Engineer: The target is a NIPSNAP family protein from Alphaproteobacteria: MTWSDMMERVHEVVSGQIRLSHRAQFFKLHSTVLLPIMRDVGVRPVKLLITEIGHYGRFLDIYAYNNLAEYEELTDRLLQHPSMPKYYEDVGQCISGSIEVQIMQELPYAAEWVEA

The starting minibinder is: MSEKEKKRKIEELMERLAEEGKASVRHYRDILNEAMLEQIIRVFQKLFEFLLNYNFKASPEQKKEALNEFAERVEKALREEVKRAKQ

Backbone model:
């Protein structure tokens, strides 16, 4: 088994805390700026989640990639997109504390349990 | 956030990413080659860039300086850790 075989079906997991006073602004920026750019670039969301009970105001975004090479290519396109600097400035005002980003691997047994 | 506090927190972020990167290198030490190491480094650099954008509102010049410093500190730390892990 090679490194490339081990690093297939990877996910980027992004999480953070939305400021209570800026929830509507966050959702507007997310749905009308970020996600259309991601669609244009080719980044594929799997789940876009918000806490309803628990740590109120947390979000969790999960994006899927075929492998780390695709992650690198699509991430380069996203980071260089001319509309992203404005987005980061605007959305940063909606976030409390720090954003966290992780690269996670699908568990080898997940397909047996996860429904299509 | 003041510019001094921003600089300090970016330093802390680089230290955290260096530690996480070293742990990855140690974890994969038995199969790690140069191509894999380069890919790990590029992935951490992209994570760093996302965090600079989201958390610090860094100017283009500040981002360029921080990315250069990432190469000098974090990439170097990972390459040194490979040498230690393969002894």
């Amino acid at each position: 088994m090679t490194w490339s075989d081990m690093m297939e079906r990877v996910h980027e997991v992004v999480s953070g805390q939305i400021r209570l006073s800026h929830r509507a602004q966050f959702f507007k920026l997310h749905s009308t700026v970020l996600l259309p750019i991601m669609r244009d670039v080719g980044v594929r969301p799997v789940k876009l989640l918000i806490t309803e009970i628990g740590h109120y105001g947390r979000f969790l975004d999960i994006y899927a990639y075929n492998n780390l090479a695709e992650y690198e290519e699509l991430t380069d396109r996203l980071l260089q997109h001319p509309s992203m600097p404005k987005y980061y400035e605007d959305v940063g005002q909606c976030i409390s504390g720090s954003i966290e980003v992780q690269i996670m691997q699908e568990l080898p047994y997940a397909a047996e349990w996860v429904e299509a | 956030m003041s510019e001094k506090e921003k600089k300090r927190k970016i330093e802390e972020l680089m230290e955290r990413l260096a530690e996480e990167g070293k742990a990855s290198v140690r974890h994969y030490r038995d199969i790690l080659n140069e191509a894999m190491l380069e890919q790990i480094i590029r992935v951490f650099q992209k994570l760093f860039e996302f965090l600079l954008n989201y958390n610090f509102k860094a100017s283009p010049e500040q981002k360029k300086e921080a990315l250069n410093e990432f190469a000098e500190r974090v990439e170097k730390a990972l390459r040194e850790e490979v040498k230690r892990a393969k002894q």

Analyst: None of these binders has been made or tested, so every structure and binding effect is a prediction.

Engineer: Is complex formation favoured or disfavoured by Lys46→Glu/Glu49→Met, in the binder's second helix?

Analyst: Strongly disfavoured, by prediction, so the starting design remains the incumbent. Lys46 forms a salt bridge with target Asp76 and lies against target Glu72, while Glu49 touches target Leu79. The variant cannot be placed reliably, but a glutamate facing two acids plausibly repels them.

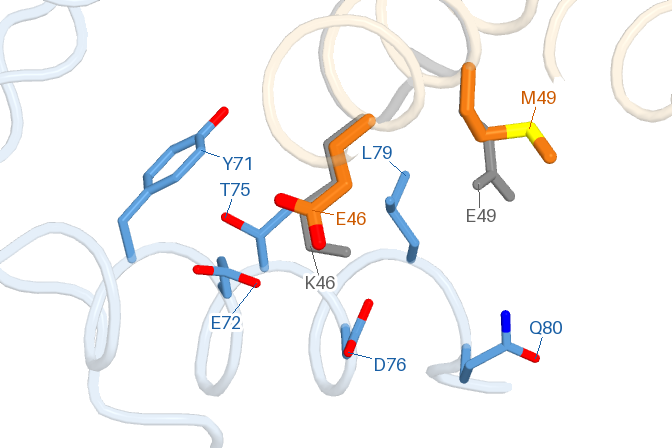
Lys46→Glu/Glu49→Met overlaid on the earlier pose near Glu72, Asp76 and Leu79, with old side chains gray, new ones orange and target residues blue. These views use one predicted model apiece and draw its polar contacts as dashes; only those that persist from model to model count as bonds in the text.

Engineer: How should Leu51→Gln, further along that helix, rank against the incumbent?

Analyst: Above it in predicted binding, and it carries forward. Leucine rests against target Ile99, whereas glutamine hydrogen-bonds to that residue's backbone. An accessible backbone probably suits a polar partner.

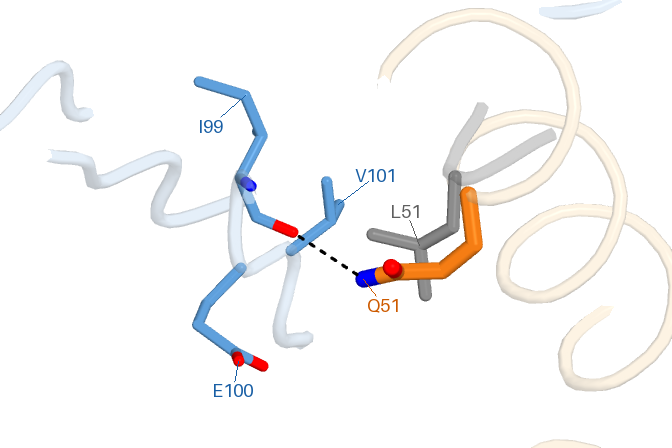
Leu51→Gln beside target Ile99, Glu100 and Val101.

Engineer: Is Val43→Thr/Glu49→Asp worse at binding than the incumbent?

Analyst: Yes, it is predicted to be far worse. Valine and threonine both only graze the target around Leu68 and Ile103. The shorter Asp49 nearly loses target Leu79, and binder Gln39 loses its hydrogen bond to target Glu72. These modest changes don't fully explain so large a drop.

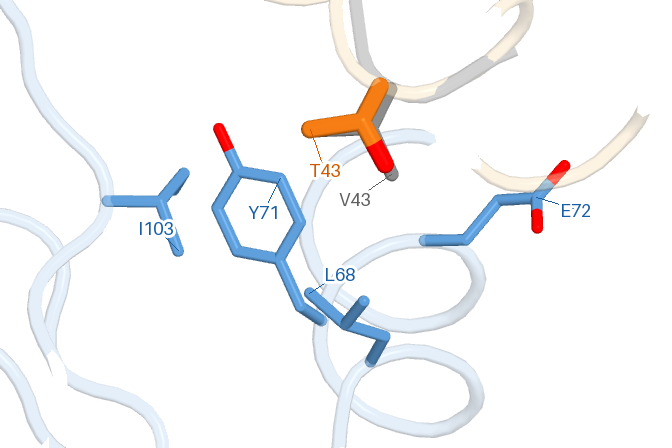
Val43→Thr among target Leu68, Tyr71, Glu72 and Ile103.

Engineer: Does Phe50→Lys/Asn53→His favour or disfavour the complex?

Analyst: It strongly favours it in the model and becomes the incumbent. Phe50 lies against target Thr75, Leu78, Leu79 and Val101. Lysine leaves the two leucines and forms a salt bridge with target Glu12, while His53 meets target Tyr88 as asparagine does. The new charge or the removal of a bulky ring may help, but neither replacement is isolated.

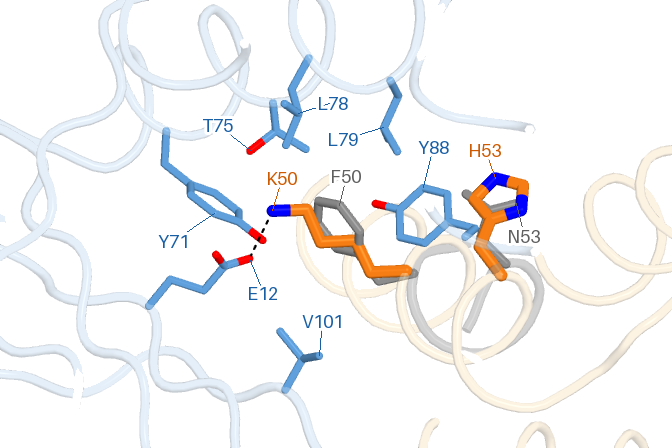
Phe50→Lys/Asn53→His with target Glu12, Thr75, Tyr88 and Val101.

Engineer: Where does Met36→Asp/Ile40→Met rank, near the start of the second helix?

Analyst: Above the incumbent in predicted binding, so both replacements stay. Both positions keep touching target Trp3, but Asp36 adds hydrogen bonds to the backbone of target Trp3 and Ser4, and to the serine's side chain. Binder Ile31 also gains a backbone hydrogen bond with that tryptophan. Aspartate may be capping the target helix that begins there, where backbone NH groups lack partners.

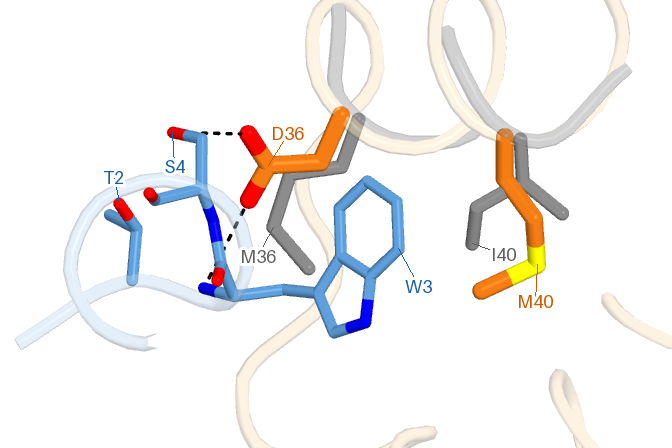
Met36→Asp/Ile40→Met beside target Thr2, Trp3 and Ser4.

Engineer: Does Glu49→Leu bind worse than the incumbent?

Analyst: No, it is predicted to be equivalent, and Glu49 stays. Either side chain leans on target Leu79, so a more hydrophobic partner apparently adds little.

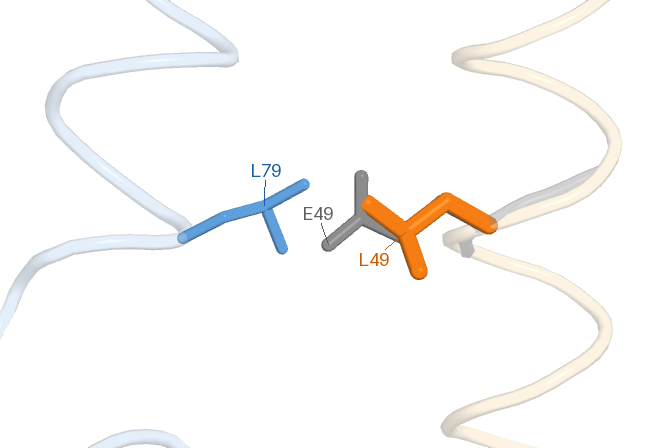
Glu49→Leu against target Leu79.

Engineer: Is complex formation favoured or disfavoured by Asp36→Leu/Gln39→Tyr?

Analyst: Heavily disfavoured, as computed. Leu36 still touches target Trp3, but its side chain cannot hydrogen-bond, and binder Ile31 loses its backbone bond too. Tyr39 contacts target Glu72 without glutamine's hydrogen bond and leaves target Leu68. The lost polar contacts are a likely cause, though the two replacements can't be separated.

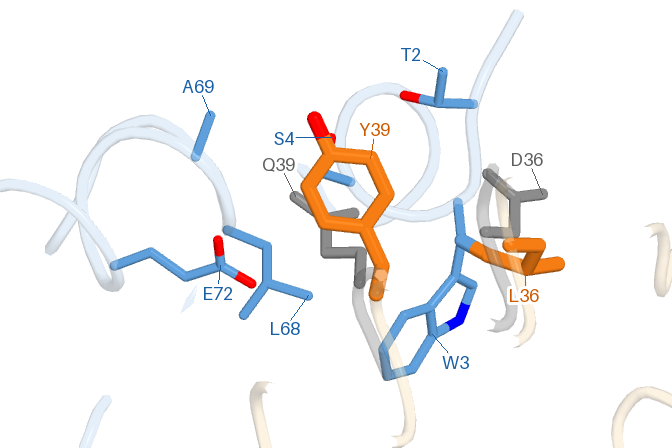
Asp36→Leu/Gln39→Tyr near target Trp3, Ser4, Leu68 and Glu72.

Engineer: How does Asp36→Met/Lys50→Arg rank?

Analyst: Below the incumbent in modelled binding. Arginine keeps the salt bridge to target Glu12 and adds contact with target Leu78 and Leu79. Methionine gives up the hydrogen bonds to target Trp3 and Ser4, which looks the likelier cost, although arginine's bulk could contribute.

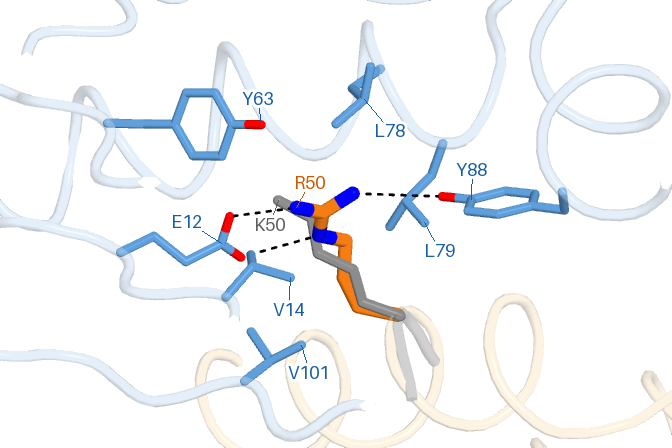
Lys50→Arg among target Glu12, Leu78, Leu79 and Val101.

Engineer: Is Gln39→Lys/Arg42→Ala a worse binder than the incumbent?

Analyst: Yes, it is expected to be worse. Lys39 turns a hydrogen bond with target Glu72 into a salt bridge, but Ala42 loses arginine's bridge to the same acid and hardly reaches it. Binder Lys46 also slips off target Tyr71 and Glu72. One new charge pair seemingly can't replace several residues surrounding that glutamate.

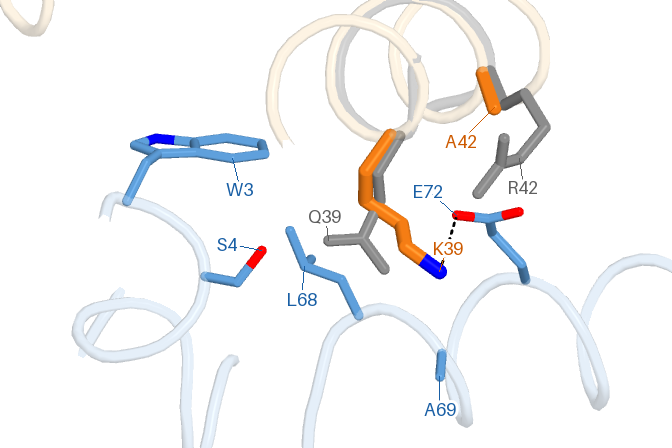
Gln39→Lys/Arg42→Ala near target Trp3, Leu68 and Glu72.

Engineer: Does Ile31→Val/Lys64→Glu favour or disfavour binding?

Analyst: Neither; predicted binding is about unchanged, and the incumbent stays. In the binder's loop, valine keeps isoleucine's contacts with target Thr2, Trp3 and Met6, including the hydrogen bond between backbones. Position 64, in the binder's third helix, makes no lasting contact with the target in either form.

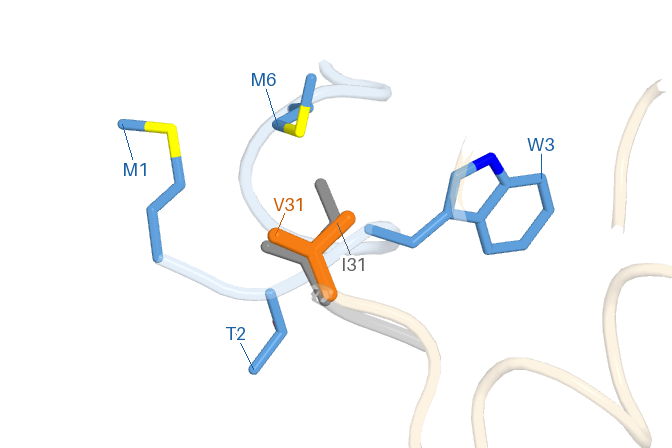
Ile31→Val beside target Thr2, Trp3 and Met6.

Engineer: Where should Gln39→Ala/Leu47→Ile be ranked?

Analyst: Below the incumbent, by prediction. Alanine is too short to keep the hydrogen bond to target Glu72 or the contact with target Leu68. Leu47 spans Val101, Gln102 and Ile103 on a target strand, whereas isoleucine reaches only Val101. This round alone can't say which loss matters.

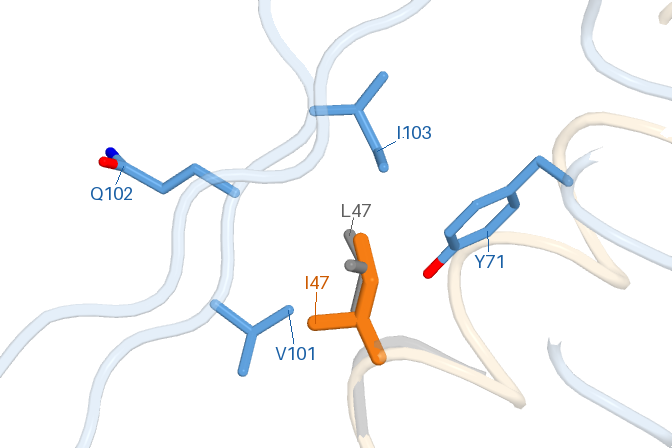
Leu47→Ile against target Val101, Gln102 and Ile103.

Engineer: Is Leu47→Ile/Lys50→Ile worse at binding?

Analyst: No, it is computed to be equivalent, so the incumbent holds. Both isoleucines touch only target Val101, and the salt bridge to target Glu12 disappears. The contacts don't explain why this is tolerated, but that bridge appears dispensable. The result also points to Gln39→Ala as the likelier cost in the previous round.

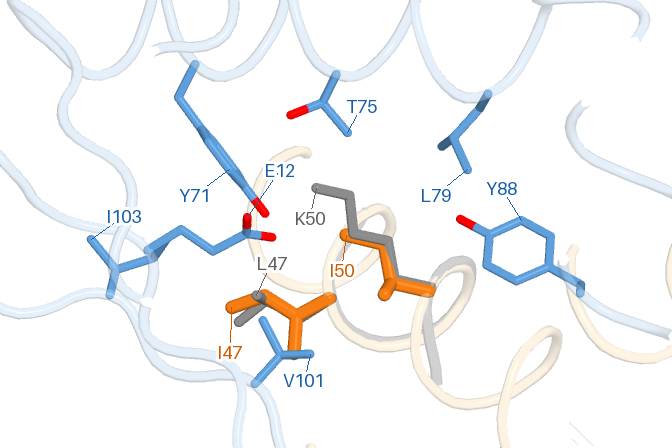
Leu47→Ile/Lys50→Ile near target Glu12, Thr75, Val101 and Ile103.

Engineer: Is the complex favoured or disfavoured by Lys46→Thr?

Analyst: Disfavoured, in the prediction. Threonine keeps contact with target Tyr71 and Thr75, but loses target Glu72 and the salt bridge with target Asp76. As a lone replacement, it suggests that this acidic face of the target helix wants a long, positive side chain.

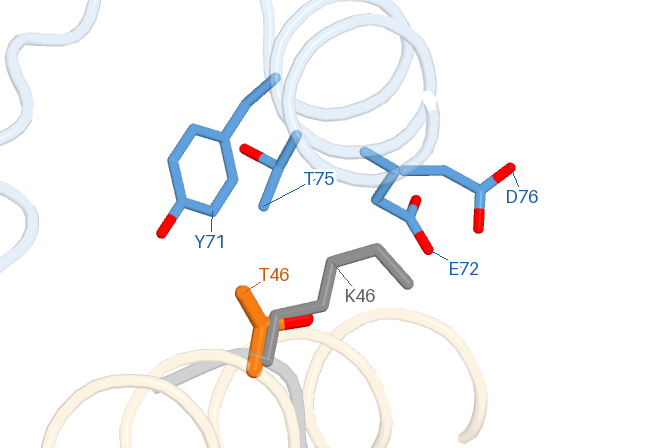
Lys46→Thr facing target Tyr71, Glu72, Thr75 and Asp76.

Engineer: How does Tyr54→Trp rank, near the end of the second helix?

Analyst: Level with the incumbent in predicted binding, so tyrosine stays. Both rings sit among target Val14, Tyr88, Val91 and Ile99, and tryptophan trades target Val101 for Tyr87. This hydrophobic patch seems to accept either aromatic.

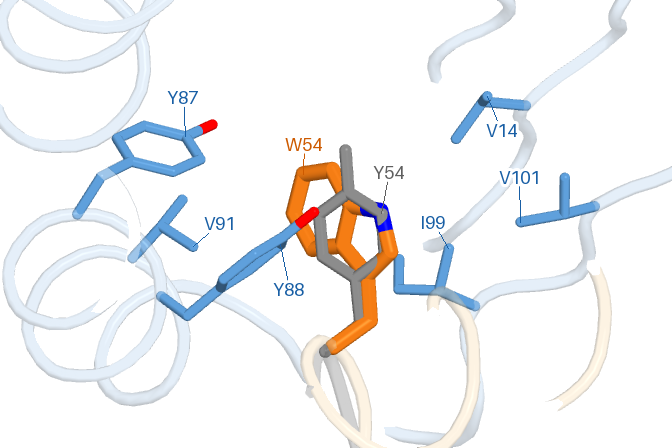
Tyr54→Trp among target Val14, Tyr87, Tyr88, Val91 and Ile99.

Engineer: Does Asp36→Phe bind worse than the incumbent?

Analyst: Yes, modelled binding is weaker. Phenylalanine touches target Trp3, but aspartate's hydrogen bonds vanish, and binder Ile31 loses its backbone bond to the tryptophan. With position 36 changed alone, this supports the idea that capping matters more here than hydrophobic bulk.

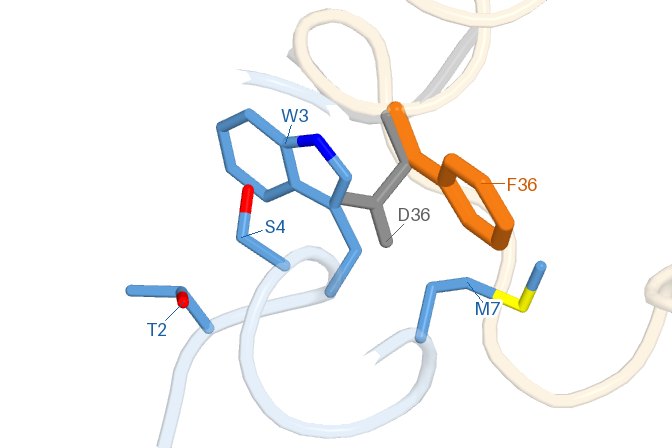
Asp36→Phe beside target Thr2, Trp3 and Ser4.

Engineer: Does Arg42→His/Lys46→Leu favour or disfavour complex formation?

Analyst: It is predicted to disfavour it. His42 offers target Glu72 a hydrogen bond in place of a salt bridge. Leu46 preserves lysine's packing but not its bridge to target Asp76. Since packing at both positions survives, the missing charges are the probable cause.

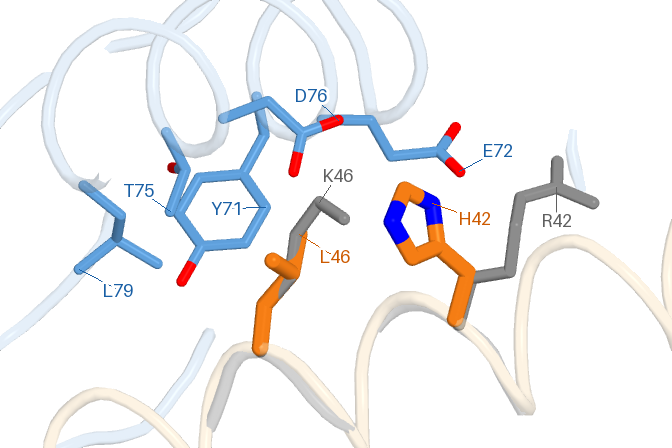
Arg42→His/Lys46→Leu facing target Tyr71, Glu72, Thr75 and Asp76.

Engineer: How should Leu47→Gln/Gln51→Asn rank?

Analyst: Level with the incumbent in computed binding, so neither is kept. Gln47 leaves target Val101 and Gln102, retains target Ile103 and gains a hydrogen bond to target Tyr71. The shorter Asn51 loses glutamine's packing against target Glu100 and Val101, only brushing the surface. The new bond may offset those losses.

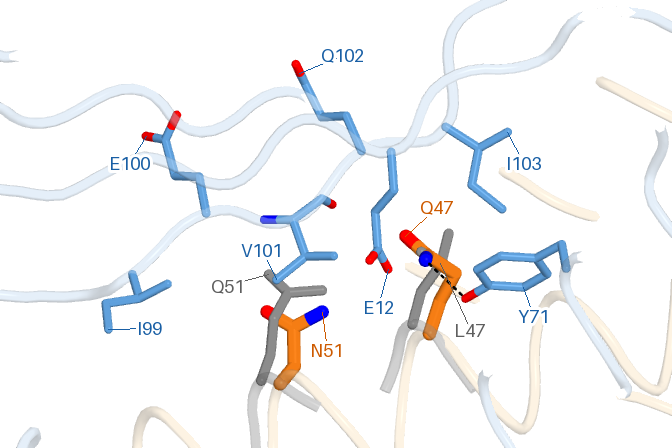
Leu47→Gln/Gln51→Asn near target Tyr71, Glu100, Val101 and Ile103.

Engineer: Which design is best overall?

Analyst: The one carrying Met36→Asp/Ile40→Met/Phe50→Lys/Leu51→Gln/Asn53→His, predicted to bind far better than the start, with a confidently modelled interface: MSEKEKKRKIEELMERLAEEGKASVRHYRDILNEADLEQMIRVFQKLFEKQLHYNFKASPEQKKEALNEFAERVEKALREEVKRAKQ

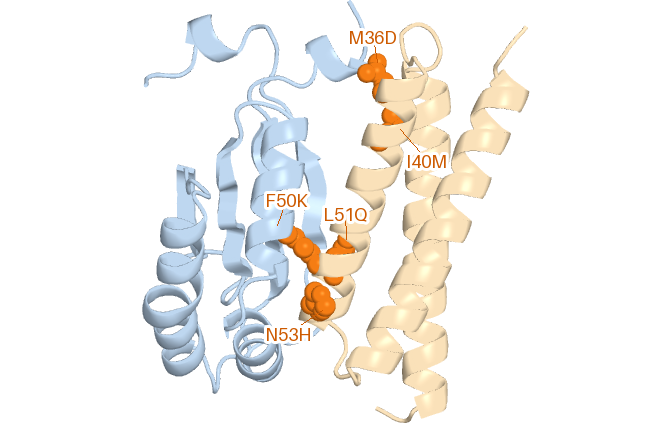
The final complex, with the target pale blue, the binder pale orange and side chains that differ from the start as orange spheres.

Engineer: What does this target want from a binder?

Analyst: The predictions favour an interface carried mostly by the second helix. At its start, they favour aspartate at binder position 36, bonding to the backbone of target Trp3 and Ser4, while binder Tyr28, Ile31, Leu32 and Met40 surround the tryptophan. In the middle, they favour binder Gln39 and the long, positive Arg42 and Lys46, facing target Glu72 and Asp76.

Further along the binder, they prefer glutamine to leucine at 51, and Lys50 with His53 to the original pair, although the salt bridge from 50 seems optional. Either tyrosine or tryptophan serves at 54, and position 47 appears tolerant.

They argue against hydrophobic residues at 36, against removing or reversing the charge at 46, and against combining Thr43 with Asp49. Every variant replacing Gln39 or Arg42 also fares worse, though always alongside another replacement.